# Mutations in a minibinder against a putative pterin-4-alpha-carbinolamine dehydratase

The starting design was a 79-residue minibinder, set by one helix and one strand edge against a putative bacterial pterin-4-alpha-carbinolamine dehydratase. All structures and effects on binding were computed, not measured.

Target: MGTGTHQPLTSQRCEACRRDSPRVTADEVSALKPQIPGWELLERDGVDRLEREYKFRDFASALAFTNRIGELAEGEGHHPRVVTEWGKVGVAWWTHKIRGLHRNDFIMAAKTDEIADQLYP

Starting design: MIKIEVTEDTIRISPRVRKDSPLAKIFLEIHKRYTEIARRIAKFLRENGFEAELVIEIGETEDYLNNTLIIKFRPRRSR

Co-folded model of the target and the binder:
């Protein structure tokens, strides 16, 4: 049975985040990370973030993916760092206001995976 | 605001928009337009004897949405 604690991240929407919103806890990460197994949680300059690199056949396909991420970001009001090169796209999610990870970042990482699956069936 | 920097091996185009600006609502379209321009420049360079790569960085800071288009190029040396 699907409940709020068991719903797929891809079915969820980002929520407004305030400067005083709490970062995800270790327990929350343990619960959420299995839904985004291809993403690495790492720290850069004191800020935890989620990162994944996707490979593509060429620049045009990498760019198409990038533009779909742009549409996702605009629709949810939450923006990633995306680096697009010939044959690959690196994506990073974190929440600037809290300088770390929020549930929103996990939602967006899962939706990013969903876009990749749709574009590369 | 947009910044354009040209060096001997790089053309960098860096549009950015304040998050509280009306332009933030169309930032995706702004990104797509500048990406198209950068692709045409890279194509032109490739047709004229250069190796050229396009790197696109999209991101945000606390106050801004950012897009950086980086065209890296060098003369083709196999001849």
């Amino acid at each position: 049975m699907g409940t709020g604690t068991h719903q797929p991240l891809t079915s969820q929407r980002c929520e407004a985040c305030r400067r005083d919103s709490p970062r995800v806890t270790a327990d929350e990460v343990s619960a959420l990370k299995p839904q985004i197994p291809g993403w690495e949680l790492l720290e850069r300059d004191g800020v935890d973030r989620l990162e994944r690199e996707y490979k593509f056949r060429d620049f045009a396909s990498a760019l198409a993916f990038t533009n779909r991420i742009g549409e996702l970001a605009e629709g949810e009001g939450h923006h990633p760092r995306v680096v697009t090169e010939w044959g690959k796209v690196g994506v990073a999610w974190w929440t600037h206001k809290i300088r770390g990870l929020h549930r929103n970042d996990f939602i967006m990482a899962a939706k990013t995976d969903e876009i990749a699956d749709q574009l590369y069936p | 605001m947009i910044k354009i920097e040209v060096t001997e091996d790089t053309i960098r185009i860096s549009p950015r928009v304040r998050k509280d600006s009306p332009l933030a609502k169309i930032f995706l379209e702004i990104h797509k337009r500048y990406t198209e321009i950068a692709r045409r420049i890279a194509k032109f360079l490739r047709e004229n004897g250069f190796e050229a790569e396009l790197v696109i960085e999209i991101g945000e800071t606390e106050d801004y949405l950012n897009n950086t288009l980086i065209i890296k190029f060098r003369p083709r040396r196999s001849r």

Binder strand 3 paired with a target strand through backbone hydrogen bonds, Ile56 to target Thr84 and Ile58 to target Val82. Binder helix 1 lay along the target helix running from Phe59 to Glu71. Salt bridges joined binder Lys32, Glu57 and Glu62 to target Glu71, Arg81 and Arg19, respectively.

Each candidate was made from, and compared with, the best design so far, termed the parent. Mutated positions always belong to the binder.

## V55L and E57R

With V55L and E57R, binding was expected to be poorer. These strand 3 positions had contacted target Glu85, Arg81 and Val83, but the binder now adopted another pose, with Leu55 against target Leu42 and Arg57 paired with target Glu40. The charge reversal beside target Arg81 may have disfavored the original site.

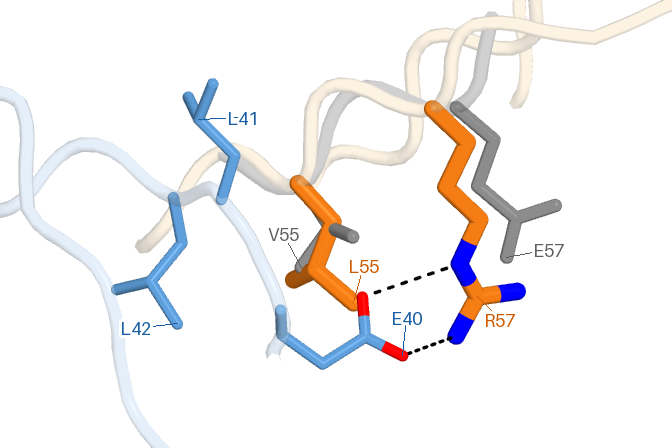
V55L and E57R near target Glu40, Leu41 and Leu42, with the old binder laid onto the new pose (old side chains gray, new ones orange, target residues blue). Throughout, dashed lines are the polar contacts of just the one model drawn; some don't hold up in repeat predictions, and the text doesn't count them.

## I58P and L65Y

I58P with L65Y was predicted to be severely detrimental to binding. No reliable pose emerged. Proline lacks an amide hydrogen and fits poorly in strands, so it plausibly disrupted pairing with target Val82. Tyr65 also replaced a strand 4 leucine that had rested on target His79.

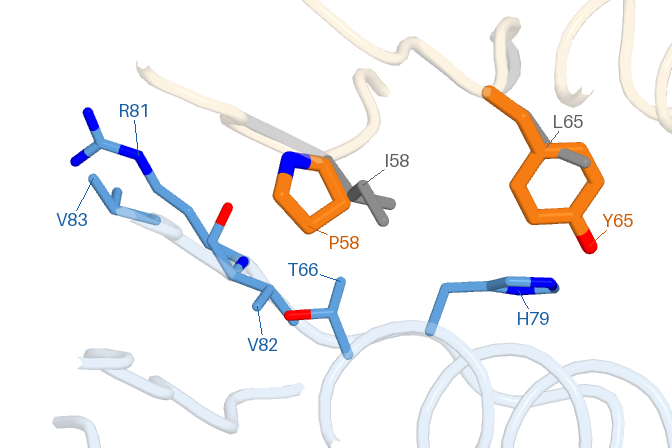
I58P and L65Y laid onto the parent's pose, near target His79, Arg81 and Val82.

## I58Y and E62D

I58Y and E62D compromised predicted affinity. Tyr58 kept the backbone bond to target Val82 and reached target Gly70 and His79, while the shorter loop residue Asp62 lost the salt bridge to target Arg19. Binder Leu28 gained target Glu74 and binder Arg39 left target Leu63, suggesting that the ring nudged helix 1.

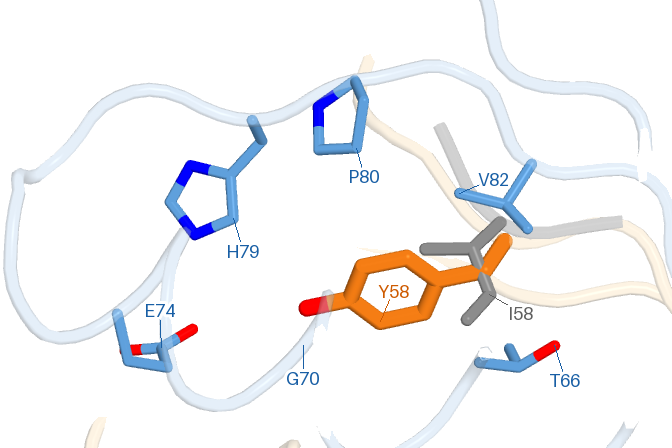
I58Y with target Gly70, His79 and Val82.

## E60S and L65Y

The E60S/L65Y candidate was predicted to bind less strongly. Ser60, in strand 3, retained the backbone hydrogen bond to target His96 but gave up glutamate's packing against target His79 and His96. Tyr65 still met His79. Either the lost packing or the larger, more polar ring could have been responsible.

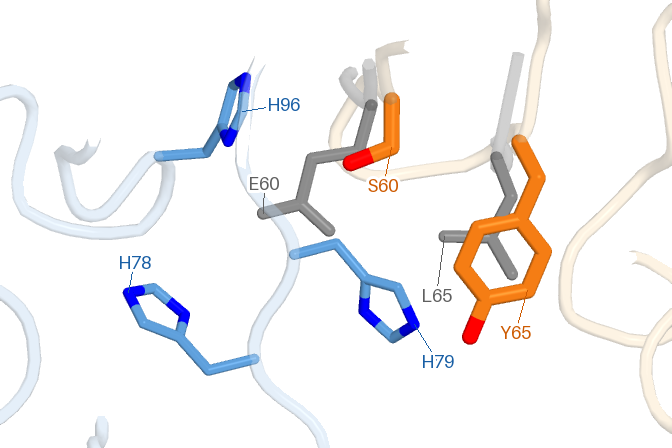
E60S and L65Y with target His78, His79 and His96.

## E57V and E60H

The E57V/E60H candidate's modelled affinity was higher, and it became the parent. Val57 gave up the salt bridge to target Arg81 but stayed on target Val83, a good match for a strand-favoring hydrophobic residue. His60 kept the earlier contacts, adding packing on target Pro80 and a hydrogen bond to the target His79 backbone. Binder His31 lost its bond to target Asn67. Neither mutation could be credited alone.

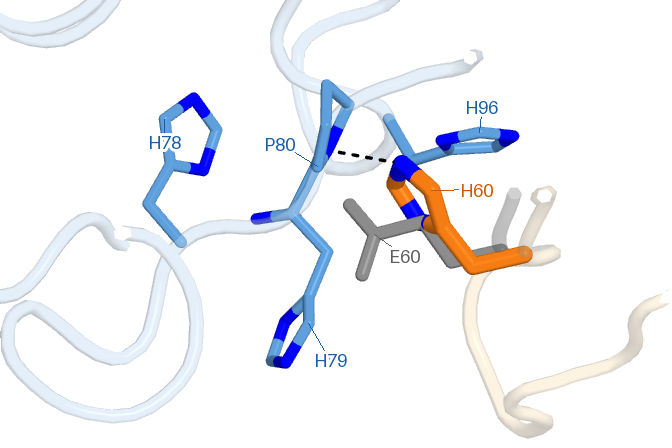
E60H with target His79, Pro80 and His96.

## V55I and I58V

Combining V55I and I58V gave a weaker predicted binder. Ile55 lay against target Glu85 as valine had. In this parent, Ile58 packed on target Thr66 and Val82; valine, one carbon shorter, kept its Val82 contacts but no longer reached Thr66, perhaps leaving the site underfilled.

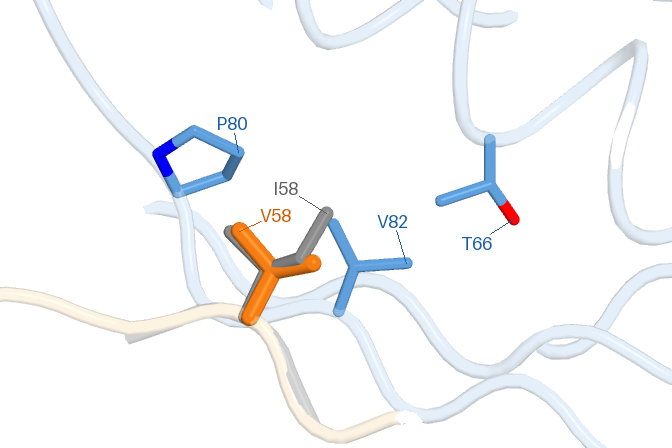
I58V with target Thr66, Pro80 and Val82.

## I58R and E62G

With I58R and E62G, binding was expected to be far poorer. The binder moved elsewhere, where Arg58 bonded to the backbone of target Leu41 and formed salt bridges with target Glu43 and Asp48. Gly62 held no lasting contact in place of the bridge to target Arg19. A long cation probably suited the original site beside target Val82 poorly.

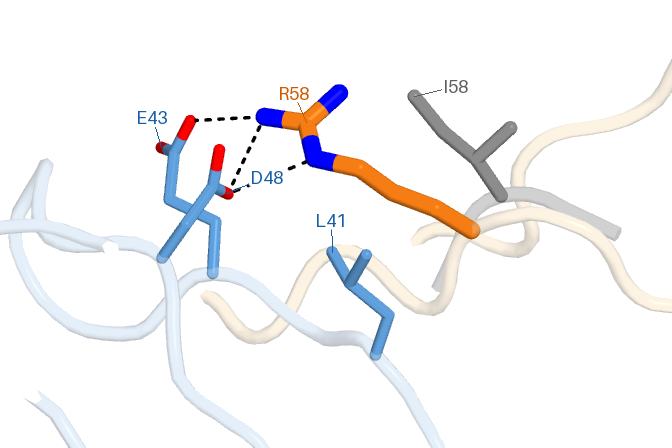
I58R near target Leu41, Glu43 and Asp48, with the old binder laid onto the new pose.

## H60S and N66F

H60S with N66F was predicted to be beneficial for binding, and both were carried forward. Ser60 kept only the backbone bond to target His96, and neither Asn66 nor Phe66, in binder strand 4, touched the target consistently. Binder His31 regained target Asn67, while binder Ile58 lost its packing on target Val82. These contacts did not readily explain the gain, but they suggested that histidine's extra interactions were dispensable.

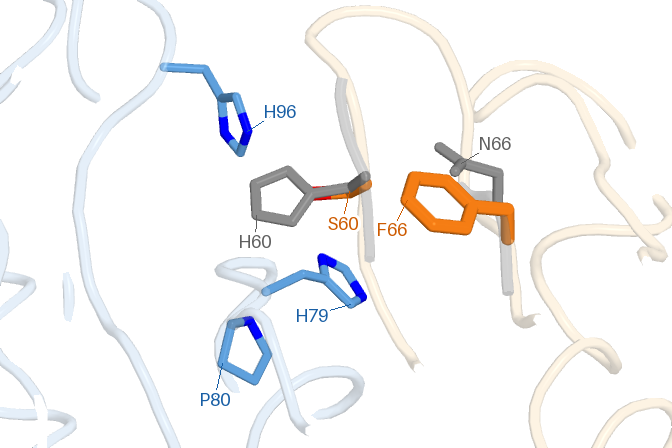
H60S and N66F, with target His79, Pro80 and His96.

## P15Y and L28M

P15Y and L28M boosted predicted affinity, giving a new parent. In helix 1, Leu28 had covered target Gly70 and Glu71, whereas the flexible Met28 covered Asn67 and Gly70. Binder Lys32 lost its bridge to target Glu71, and binder Arg39 left target Leu63. Neither residue at position 15 made a stable target contact, although removing proline may have helped strand 2.

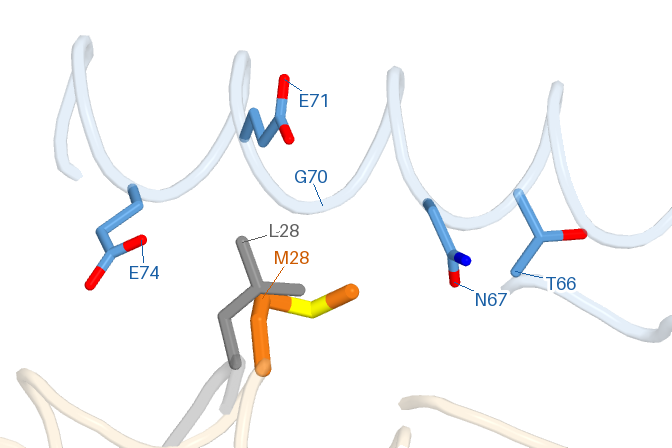
L28M with target Asn67, Gly70 and Glu71.

## T61I and E62T

The T61I/E62T candidate was computed to bind less strongly. Loop position 61 only grazed target His96 before and after. Glu62 had paired with target Arg19 and lain against target Lys97, but the short, neutral threonine did neither, merely brushing His96. Lost reach toward these basic residues was a possible cause.

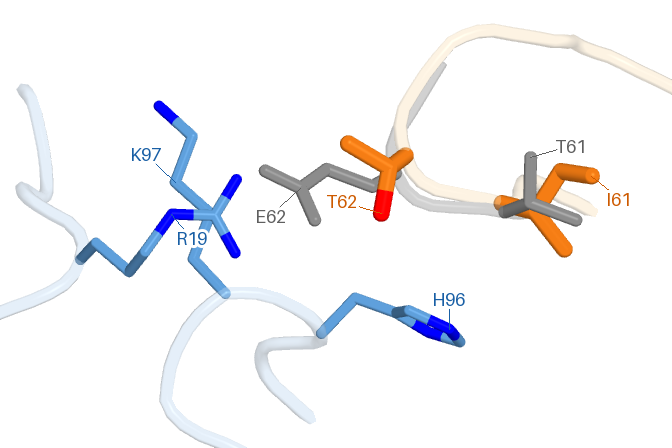
E62T and T61I with target Arg19, His96 and Lys97.

## L54M and F66M

The L54M/F66M candidate's modelled affinity was about the same, so the parent was kept. Met54, in strand 3, packed on target Phe59 as leucine had, a conservative hydrophobic exchange. Met66 lost phenylalanine's marginal contact with target Arg81. Binder Lys32 recovered its bridge to target Glu71, while binder Arg39 left Phe59.

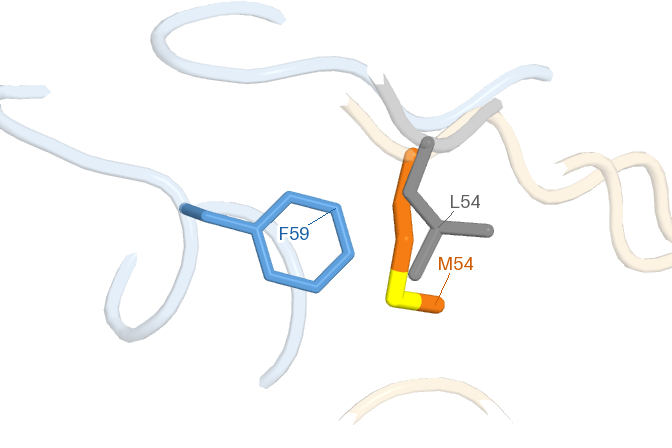
L54M with target Phe59.

## I56V and E62Q

I56V and E62Q gave a predicted binder neither clearly stronger nor weaker, and were not retained. Val56 kept the backbone bond to target Thr84 but lost target Phe59. Gln62 stayed against target Lys97 without the Arg19 salt bridge, while the bridge from binder Lys32 to target Glu71 returned. Length may therefore have mattered more than charge at position 62.

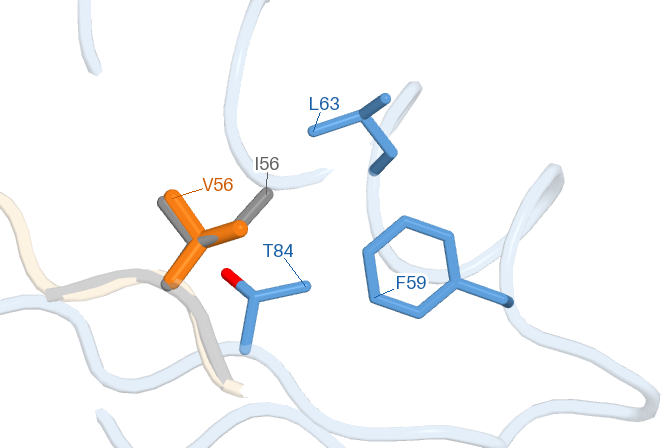
I56V with target Phe59, Leu63 and Thr84.

## S60L and L65Y

With S60L and L65Y, binding was expected to be much poorer. Leu60 kept the backbone bond to target His96 and added packing on target His79, which Tyr65 also touched. Two enlarged side chains may have crowded that histidine, although no lost contact accounted for the drop.

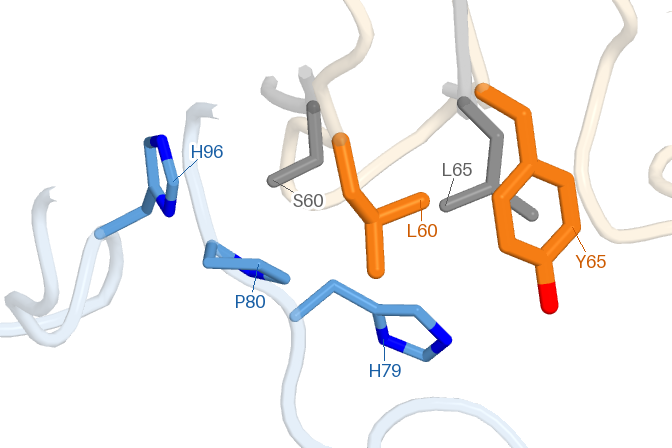
S60L and L65Y with target His79, Pro80 and His96.

## I56M and T61I

I56M with T61I was predicted to be highly detrimental. Met56 still bonded to target Thr84 but packed on it and on target Leu63 instead of Phe59. Ile61 lost its light touch on target His96. Binder Ser60 lost its bond to His96 and binder Glu62 its bridge to target Arg19. Despite new packing by binder Val57, Ile58 and Glu62, the strand's end and loop appeared less well anchored.

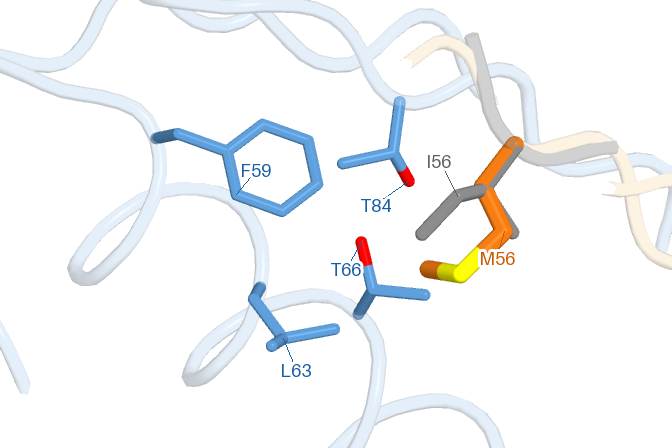
I56M with target Phe59, Leu63 and Thr84.

## I56N and L65A

I56N and L65A sharply compromised predicted affinity. Asn56 preserved the backbone bond to target Thr84 but lost target Phe59, and Ala65 no longer reached target His79. Since Val56 had also lost Phe59 with little net effect, a polar amide at a hydrophobic site or the truncation at position 65 seemed likelier causes.

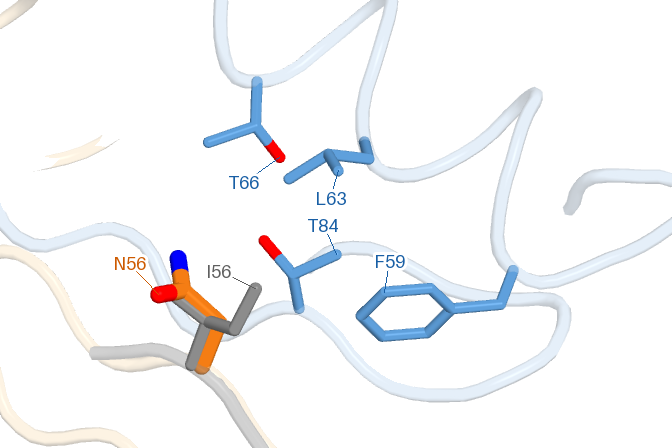
I56N with target Phe59, Leu63 and Thr84.

## H31L and T61R

The H31L/T61R candidate was predicted to bind far less strongly. Leu31, in helix 1, could not replace histidine's hydrogen bond to target Asn67, and Arg61 only skimmed target His96, as threonine had. An earlier candidate had gained predicted affinity while losing that bond, so a large cation in the loop may have shared the blame.

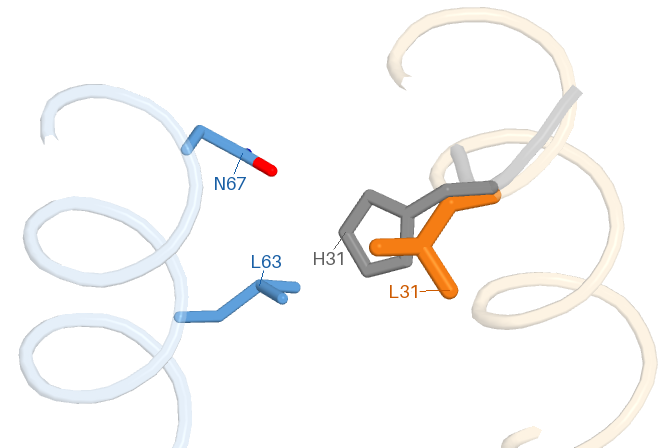
H31L with target Leu63 and Asn67.

## V55H and E62W

The V55H/E62W candidate's modelled affinity was much lower. His55 remained against target Glu85, though histidine favors strands less than valine. Trp62 packed on target Arg19 and His96, losing the salt bridge and target Lys97, and may have been too bulky. New contacts from binder helix 1 to target Leu63, Glu71 and Glu74 did not compensate.

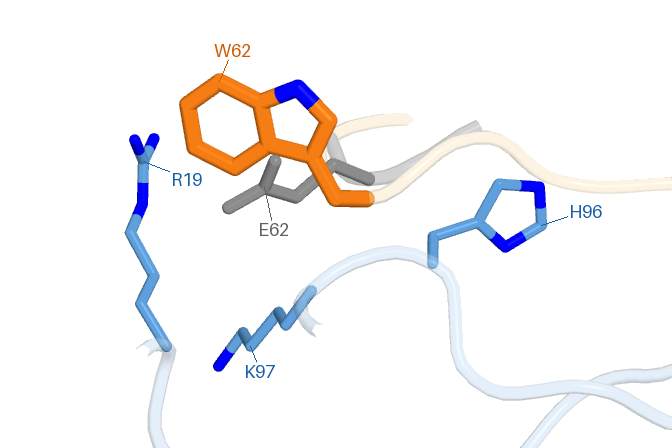
E62W with target Arg19, His96 and Lys97.

## M28L and T61S

M28L and T61S yielded a predicted binder of similar strength, and the parent stood. Leu28 returned to target Gly70 and Glu71, leaving Asn67, while Ser61 brushed target His96 like threonine. Either hydrophobic residue seemed acceptable at position 28, hinting that Tyr15 had contributed to the earlier gain.

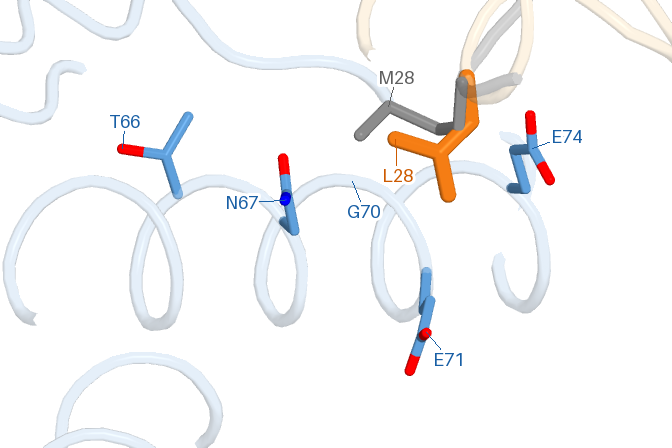
M28L with target Asn67, Gly70 and Glu71.

## A24H and S60Y

With A24H and S60Y, binding was expected to be poorer. Position 24, in helix 1, stayed at the fringe of target Glu74. Tyr60 kept the backbone bond to target His96 and added packing on it and target His79. The contacts left the decline unexplained, but added packing here again brought no predicted benefit.

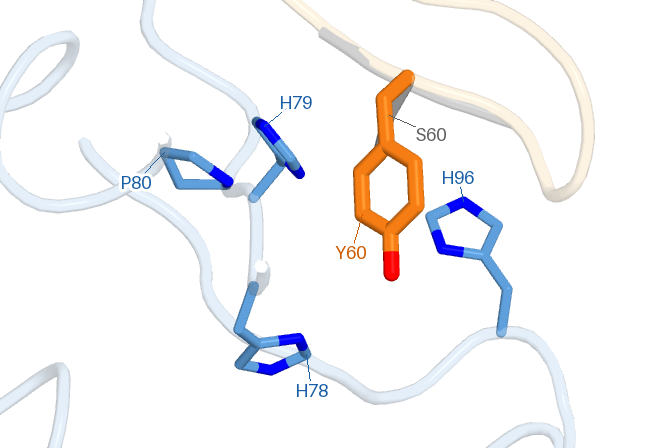
S60Y with target His79, Pro80 and His96.

## The final design

The best design carried P15Y, L28M, E57V, E60S and N66F. It had a confidently modelled interface and was predicted to bind far better than the starting design.

Final design: MIKIEVTEDTIRISYRVRKDSPLAKIFMEIHKRYTEIARRIAKFLRENGFEAELVIVIGSTEDYLFNTLIIKFRPRRSR

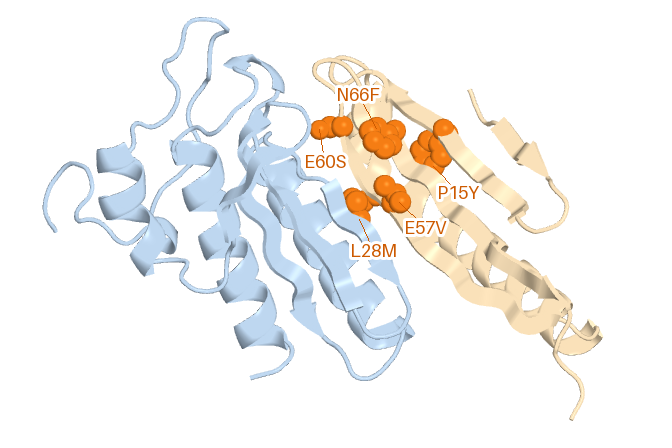
The final complex, with the target pale blue, the binder pale orange and side chains differing from the start as orange spheres.

## What the target wanted from a binder

Because mutations came in pairs, individual preferences were inferences. The predictions favored a binder strand paired with target Val82 and Thr84 and carrying branched hydrophobic residues: valine at 55 and 57, isoleucine or valine at 56, and isoleucine at 58. Serine sufficed at 60, where a backbone bond held target His96. In the loop, they favored threonine or serine at 61 and glutamate or glutamine at 62, beside target Arg19 and Lys97.

Leucine or methionine suited binder position 54, against target Phe59, and position 28, over target Gly70. The favored design also kept binder His31 bonded to target Asn67, binder Thr35 and Arg39 on target Leu63 and Phe59, and binder Leu65 on target His79.

The predictions disfavored candidates with proline or arginine in the pairing strand, any tested replacement at 55, 58 or 65, asparagine or methionine at 56, larger residues at 61, or short or bulky ones at 62. Preserving the strand pairing and its close fit appeared to matter more than adding contacts or keeping every salt bridge.